Q: What is the target, and where does the binder meet it?

A: The target is ArsC, an arsenate reductase. The site combines a beta strand, nearby loops and part of a helix. All structures and effects here come from computational prediction, and none has been confirmed by experiment.

Q: The target sequence is MEAPDHQMKSDSASSSAGKKKVLFLCTHNSARSQMAEGLLRAMYGDRYEAYSAGVDPTAVDPRAVRAMSEIGIDISGQRSKSTQEFLDTVFDQAVTVCDRARQACPICSTEIELPARTPRAREVIHRSFLDPAATRGSKEEEMQAFRKVRDEMKDWISQTFGDDGRTLFSP

The starting nanobody is QLQLVESGGGLVQAGGSMRLSCAASGTFRGYVAGWHRQAPGKQRELVAKIDKPKGDYDDSVKGRFTISRDNTKNTVYLQMNSLKVEDTAVYYCAAIIRGPHEREYWGQGTQVTVSS

Predicted structure:
């Protein structure tokens, strides 16, 4: 029973009530959005409340947990969650990290059949990353796919949410 | 970060007209701007969008609603004529910039209520 609303971790002890809420969205909330949640919380949790969800949740991928632990970030307590848990919440930012979540474009054609159950956000950012779980091969090849996506996301998160990037745009 | 603020909503009798405004904190140039609505118990749906001077409309409002843009005032308008009870919804302004750093900006919404 892993509910993010009753964690005894230091989320409330480290920040003011004015933190920006950021939601990472992917289809299954198993790998990419979970790693992004962990990265934002670890790197910039003093300014952001990080969340993640999916339209068809499954379970947190153990390879994502392993990839994150290799850089000192523990996401083993995170859970795969439905976007329905957040429909009454307005986020400051939502980030779609996979193509399926991006395809639910609110201003585009009404021919898209994806669920229109995306939580509300004042700003929606679309940044798709390759699905690390789609790589086939040895266990090491699979893990390299997760590490590659983890590192690409870390760089992007630093550029997008970093104080230095916000205050002193990084070259 | 583009901030969008809707105004002009309220109560109107069926058959009446209403104009919604969406003021932006910066330019709409380079954006596809539009209006969406969400009726009670329904999913949010696209009503109208404007990319260039041409507006595109959902079939349910075609001929009754007109979207327009004034880039000198950074404002997008939705003129709604021949209103029906079925048009009752919260109306949201949105702006999307396409490209490798695609972003969407959304207003907080304005209520439109059409009474019989």
């Amino acid at each position: 029973m892993e509910a993010p609303d009753h964690q005894m971790k230091s989320d409330s002890a480290s920040s003011s009530a004015g933190k920006k809420k950021v939601l990472f969205l992917c289809t299954h909330n198993s790998a990419r959005s979970q790693m992004a949640e962990g990265l934002l919380r670890a790197m910039y949790g003093d300014r952001y409340e990080a969340y993640s969800a999916g339209v068809d949740p499954t379970a947190v991928d153990p390879r994502a947990v392993r990839a994150m632990s290799e850089i000192g970030i523990d996401i083993s307590g995170q859970r795969s969650k439905s976007t329905q848990e957040f429909l009454d919440t307005v986020f400051d930012q939502a980030v779609t990290v996979c193509d399926r979540a991006r395809q639910a474009c609110p201003i585009c054609s009404t021919e898209i059949e994806l669920p229109a159950r995306t939580p509300r956000a004042r700003e929606v950012i679309h940044r798709s990353f390759l699905d690390p779980a789609a790589t086939r091969g040895s266990k090491e090849e699979e893990m390299q796919a997760f590490r590659k996506v983890r590192d690409e996301m870390k760089d992007w998160i630093s550029q997008t949410f970093g104080d230095d990037g916000r205050t002193l745009f990084s070259p | 970060q583009l901030q969008l603020v809707e105004s002009g909503g309220g109560l109107v009798q069926a058959g009446g007209s209403m104009r919604l405004s969406c003021a932006a904190s910066g330019t709409f140039r380079g954006y596809v701007a539009g209006w969406h609505r969400q009726a009670p118990g329904k999913q949010r749906e696209l009503v109208a969008k404007i990319d260039k001077p041409k507006g595109d409309y959902d079939d349910s409002v075609k001929g009754r609603f007109t979207i327009s843009r004034d880039n000198t005032k950074n404002t997008v308008y939705l003129q709604m004529n021949s209103l029906k009870v079925e048009d009752t919804a919260v109306y949201y302004c949105a702006a999307i910039i396409r490209g490798p750093h695609e972003r969407e900006y959304w207003g907080q919404g304005t209520q439109v209520t059409v009474s019989s």

How are the steps compared?

A: Each is judged against the parent sequence, meaning the best design so far. Numbering is sequential along each chain, without an antibody scheme.

Q: What does E104→M do in the binder's CDR3?

A: E104 pairs its backbone with target V124 and hydrogen-bonds to target H126, resting against both. The variant is expected to be a weaker binder, so the parent sequence stays. It has no reliable placement, though losing the H126 bond may matter in this setting.

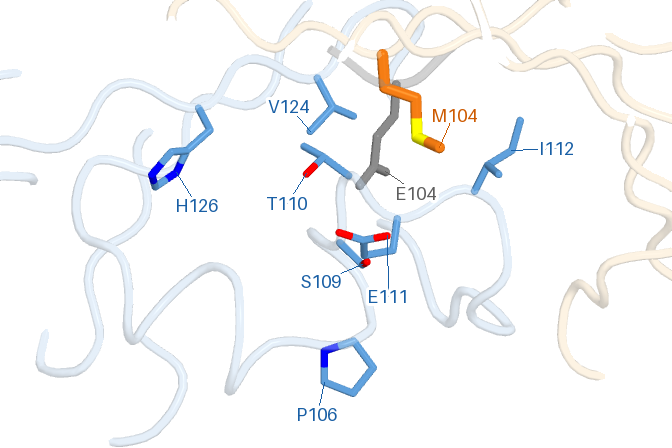
E104→M is shown near target V124 and H126, with the old side chain gray, the new one orange and target residues blue. Here and below, any dashes link polar atoms that lie close in one sampled model; only those that persist from model to model count as bonds in the text.

Q: What about G34→L/D58→E/I96→M?

A: G34 in CDR1 grazes target I107, I96 in CDR3 leans on it, and D58 in CDR2 has no lasting contact. Computed binding is about unchanged, and nothing is kept. In a shifted pose, L34 and M96 meet I107, E58 meets target I112, and binder K49 bonds to the target T110 backbone, while binder Q43 leaves target A116. Extra contacts need not bring a gain.

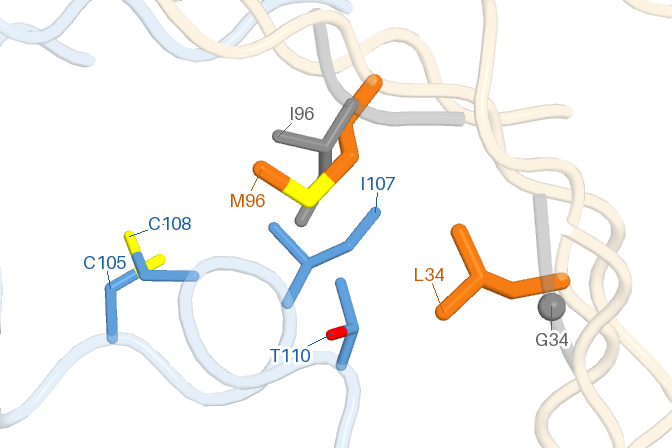
I96→M/G34→L is shown with target C105, I107, C108 and T110.

Q: And I96→Y/G99→W/Y105→H, all in CDR3?

A: I96 touches target I107, G99 has no steady partner, and Y105 lies against target E123 and hydrogen-bonds to it. This step is predicted to destabilize the complex greatly. No dependable pose emerges, and the blame cannot be divided.

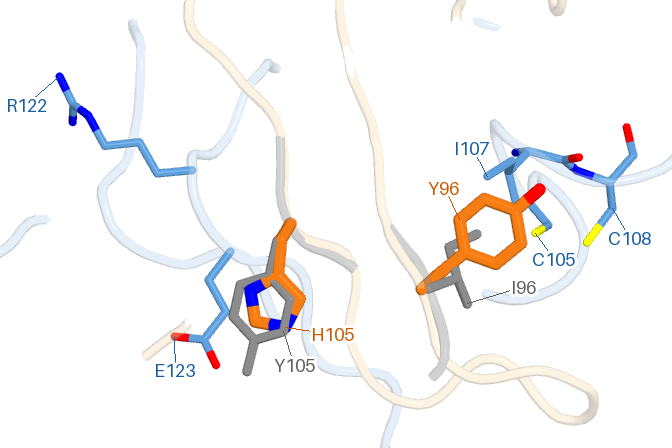
Y105→H/I96→Y is overlaid on the parent pose near target I107 and E123.

Q: How does A33→L/P100→D/E102→I/E104→V fare?

A: A33 brushes target I107, and P100 has no regular contact. Binder E102 forms a salt bridge with target R102 and pairs backbones with target H126, beside E104 on the same strand. Computed binding goes down. The placement is uncertain, so no single cause stands out.

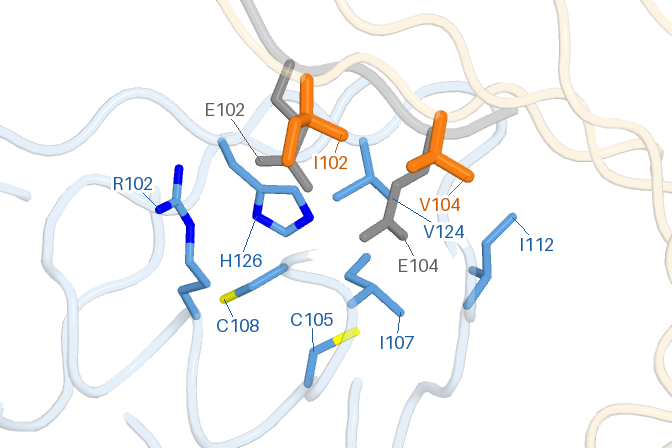
E104→V/E102→I appears with target R102, V124 and H126.

Q: What follows from P100→A/R103→K/E104→Q/Y105→R?

A: Apart from P100, these residues line the target strand, where binder R103 forms a salt bridge with target E123 and rests on target I125. A much weaker binder is expected, with no trustworthy pose. Changing three neighboring strand contacts together may be too disruptive.

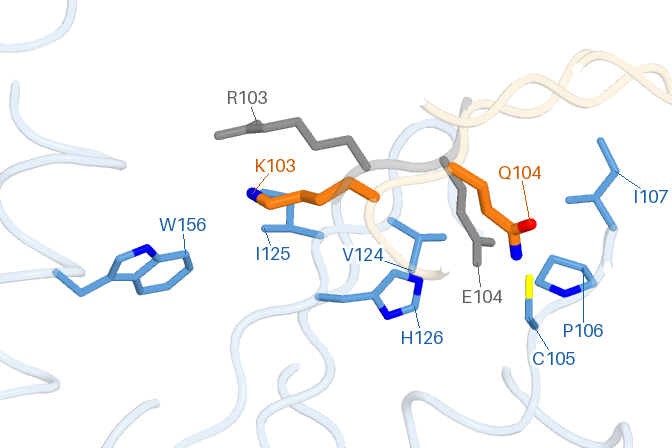
E104→Q/R103→K is overlaid on the parent pose by target V124, I125 and H126.

Q: What about I96→L/R103→H/Y105→A?

A: I96 contacts target I107, while R103 and Y105 both engage target E123. Computed binding drops steeply. The new contacts are unresolved, but replacing both partners of E123 is a plausible cause.

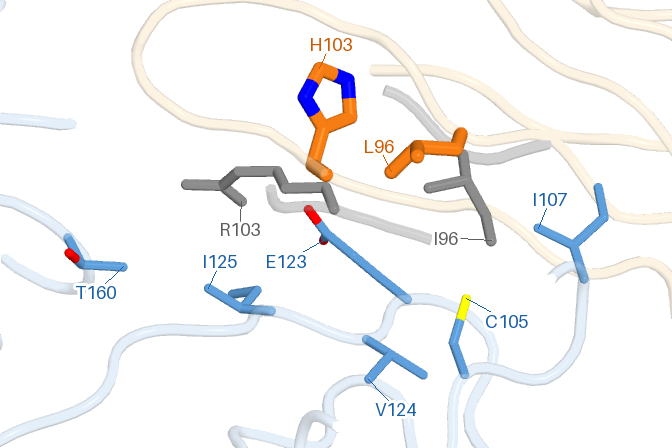
I96→L/R103→H is overlaid on the parent pose near target I107, E123 and I125.

Q: What does G99→W do alone?

A: G99 makes no consistent contact, and the substitution is expected to reduce affinity. The variant cannot be placed with confidence. Perhaps the loop needs glycine's flexibility or small size.

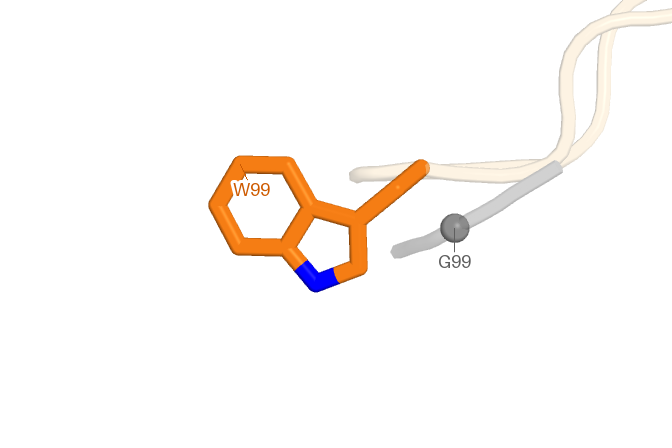
G99→W is overlaid on the parent pose, with no target residue close enough to draw.

Q: And E102→I alone?

A: E102 has the salt bridge to target R102 and lies along target H126. This substitution is predicted to stabilize the complex, and it enters the parent sequence. I102 keeps the backbone bond and packing with H126, and binder H101 now reaches target R127. The salt bridge appears dispensable, and beta-branched isoleucine may suit the extended shape that strand pairing requires.

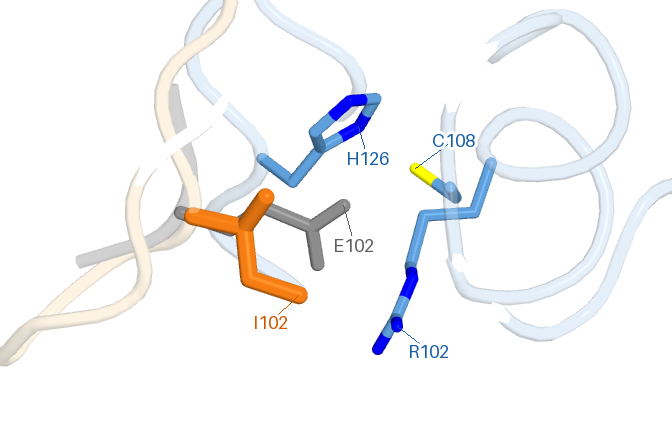
E102→I is shown with target R102, C108 and H126.

Q: What happens with D51→E/I96→A/H101→D?

A: D51 in CDR2 has no stable contact, I96 touches target I107, and H101 meets target R127 and hydrogen-bonds to target W156. Computed binding goes up, and all three substitutions carry forward. D101 keeps the W156 bond, adds a salt bridge with R127 and touches target I125. A96 still reaches I107, E51 stays unengaged, and binder W106 loses target P106. The new charge pair is the likeliest help, although it is not tested alone.

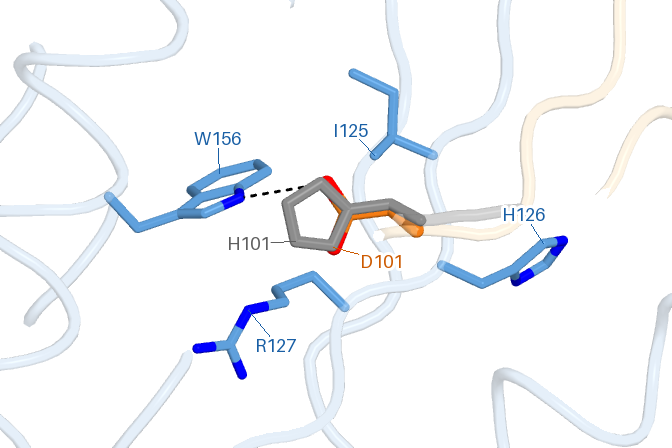
H101→D is shown with target I125, R127 and W156.

Q: What about V32→I in CDR1?

A: V32 sits against target I107. Predicted affinity holds about level, so the parent sequence keeps valine. The larger I32 also reaches target C108, apparently to little benefit.

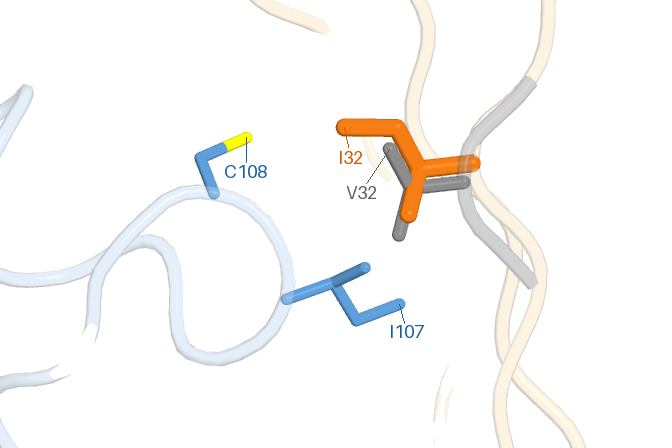
V32→I appears beside target I107 and C108.

Q: How does D58→L/P100→M/R103→M turn out?

A: D58 lacks a partner, P100 now touches target F169, and R103 bridges to target E123 while lying on target I125 and T167. The step is expected to reduce affinity sharply, and it yields no reliable pose. Methionine is long but uncharged, so the lost salt bridge is a suspect.

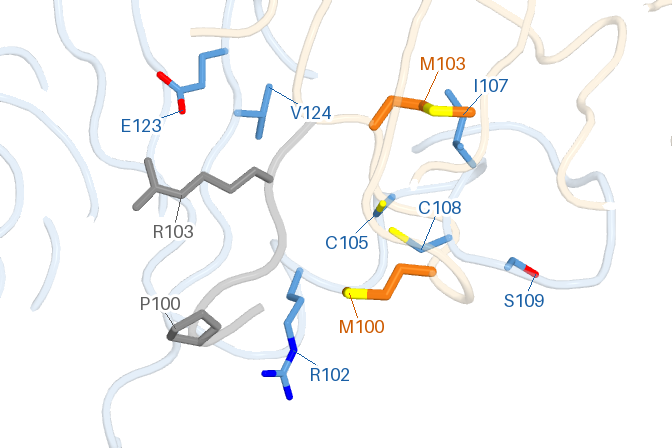
R103→M/P100→M is overlaid on the parent pose with target I107, E123 and V124.

Q: And Y31→W?

A: Y31, in CDR1, has no persistent contact with the target. Computed binding goes down. W31 has none either, so the contacts do not explain the result.

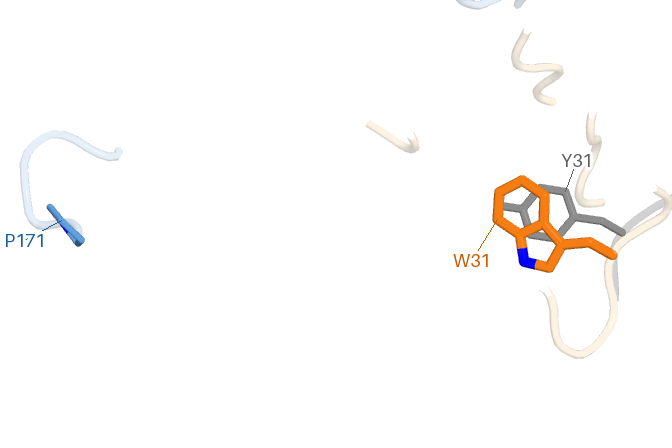
Y31→W is shown with target P171.

Q: What does R103→Y do?

A: R103 holds target E123, I125 and T167. This single substitution is predicted to destabilize the complex severely. Its pose is unsettled, but a rigid, neutral ring probably cannot replace arginine's flexible reach and positive charge.

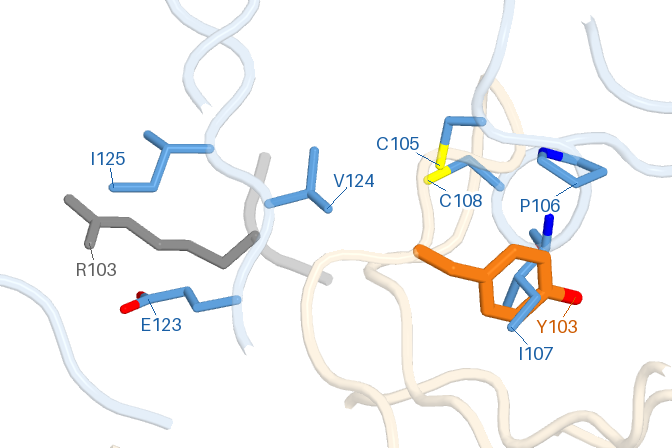
R103→Y is overlaid on the parent pose near target E123, V124 and I125.

Q: What about E51→Y/Y57→V/E104→N?

A: Neither CDR2 residue engages the target steadily. E104 touches target C105, V124 and H126, with hydrogen bonds to the latter two. The variant is expected to be a far weaker binder. The pose moves, Y51 and V57 remain unengaged, and N104 retains only the backbone bond to V124. Asparagine's poor fit to strands may contribute, as may the CDR2 changes.

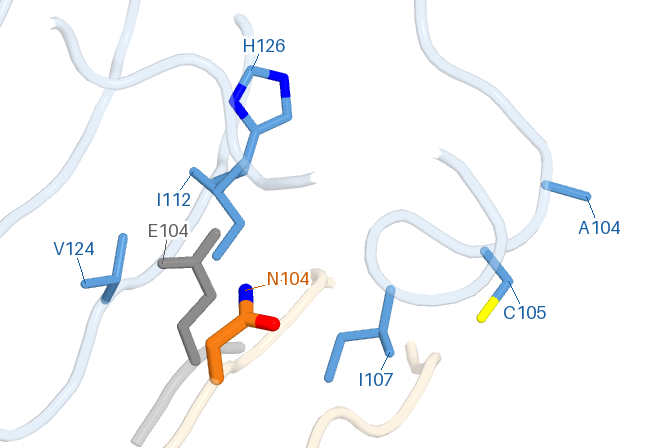
E104→N appears with target C105, V124 and H126.

Q: And R103→V?

A: This replaces the arginine that pairs with target E123 and covers target I125 and T167. Computed binding falls a long way, with no credible placement. Valine suits strands, but that apparently cannot make up for the missing length and charge.

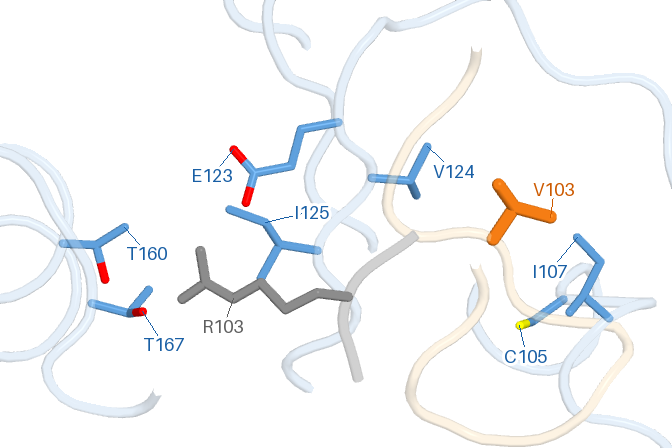
R103→V is overlaid on the parent pose by target E123, I125 and T167.

Q: What comes of Y31→L/Y57→R/G99→I/E104→D?

A: Y31 and Y57 have no steady partners, G99 skims target F169, and E104 lies against target C105, V124 and H126. The combination is predicted to destabilize the complex heavily. No clear pose results. Aspartate is a poor strand former and losing glycine may strain the loop, but these effects cannot be separated.

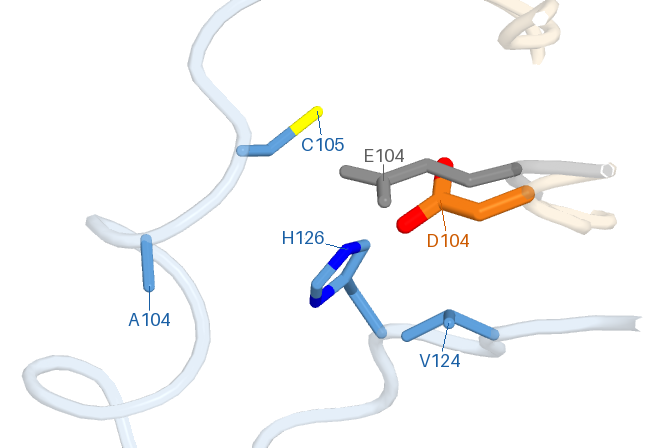
E104→D is overlaid on the parent pose near target C105, V124 and H126.

Q: What about V32→I/P53→T/R98→K/E104→V?

A: V32 touches target I107, and E104 meets target C105, V124 and H126. P53 in CDR2 and R98 in CDR3 have no lasting contacts. The step is expected to enhance affinity, and all four substitutions are kept.

The pose shifts, bringing binder I32, A96 and K98 onto target P106. In the framework, H36 hydrogen-bonds to the target I107 backbone, L46 rests against that residue, and Y92 leaves target R120. T53 has no steady contact, and V104 keeps only the backbone bond to V124.

Closer enclosure of the target loop, with valine's preference for strands, may outweigh the lost glutamate contacts. No substitution earns sole credit: V32→I is neutral alone, and E104→V also occurs in an unfavorable combination.

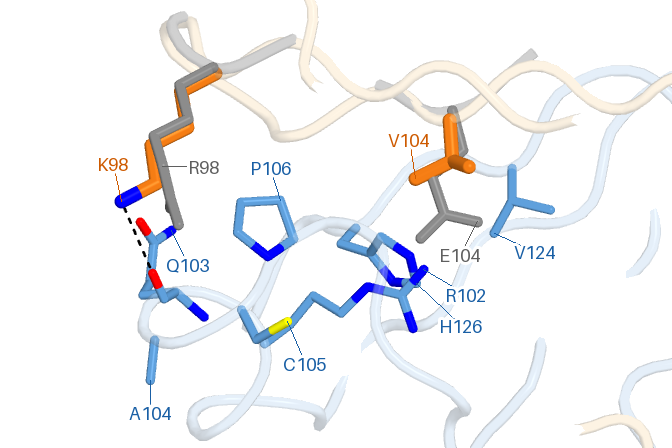
E104→V/R98→K is shown with target P106, V124 and H126.

Q: Which design is best overall?

A: It carries V32→I/D51→E/P53→T/I96→A/R98→K/H101→D/E102→I/E104→V. It is expected to be a much stronger binder than the starting nanobody, and its interface is confidently predicted.

Its sequence is QLQLVESGGGLVQAGGSMRLSCAASGTFRGYIAGWHRQAPGKQRELVAKIEKTKGDYDDSVKGRFTISRDNTKNTVYLQMNSLKVEDTAVYYCAAAIKGPDIRVYWGQGTQVTVSS

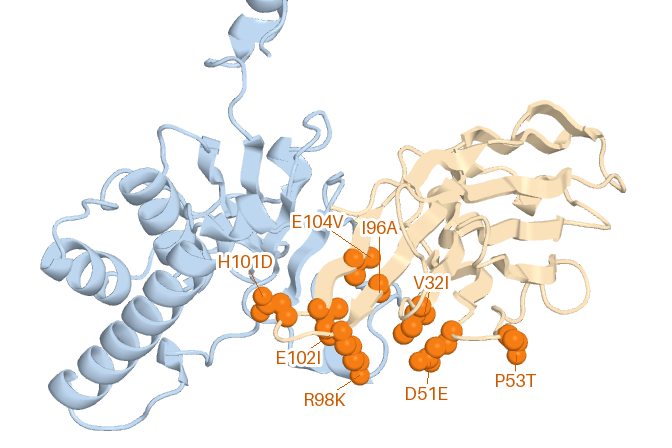
The whole complex shows the target in pale blue and the binder in pale orange, with side chains that differ from the start as orange spheres.

Q: What does this target want from a binder?

A: The predictions favor a CDR3 that runs along the target strand, with binder positions 102, 104 and 106 pairing backbones with target H126, V124 and R122. Isoleucine suits 102, while valine at 104 is favored only in one combination. Charges match along this stretch: binder D101 faces target R127 and bonds to W156, and binder R103 and Y105 hold target E123. The target's P106 and I107 are best enclosed by largely nonpolar surfaces, supplied by binder I32, H36, L46, K49, A94, A96 and K98.

Above all, the predictions argue against replacing binder R103, since every variant lacking it fares far worse. They also disfavor tryptophan at binder positions 31 and 99, methionine at 104 and, less certainly, asparagine, aspartate or glutamine at 104 and the loss of Y105.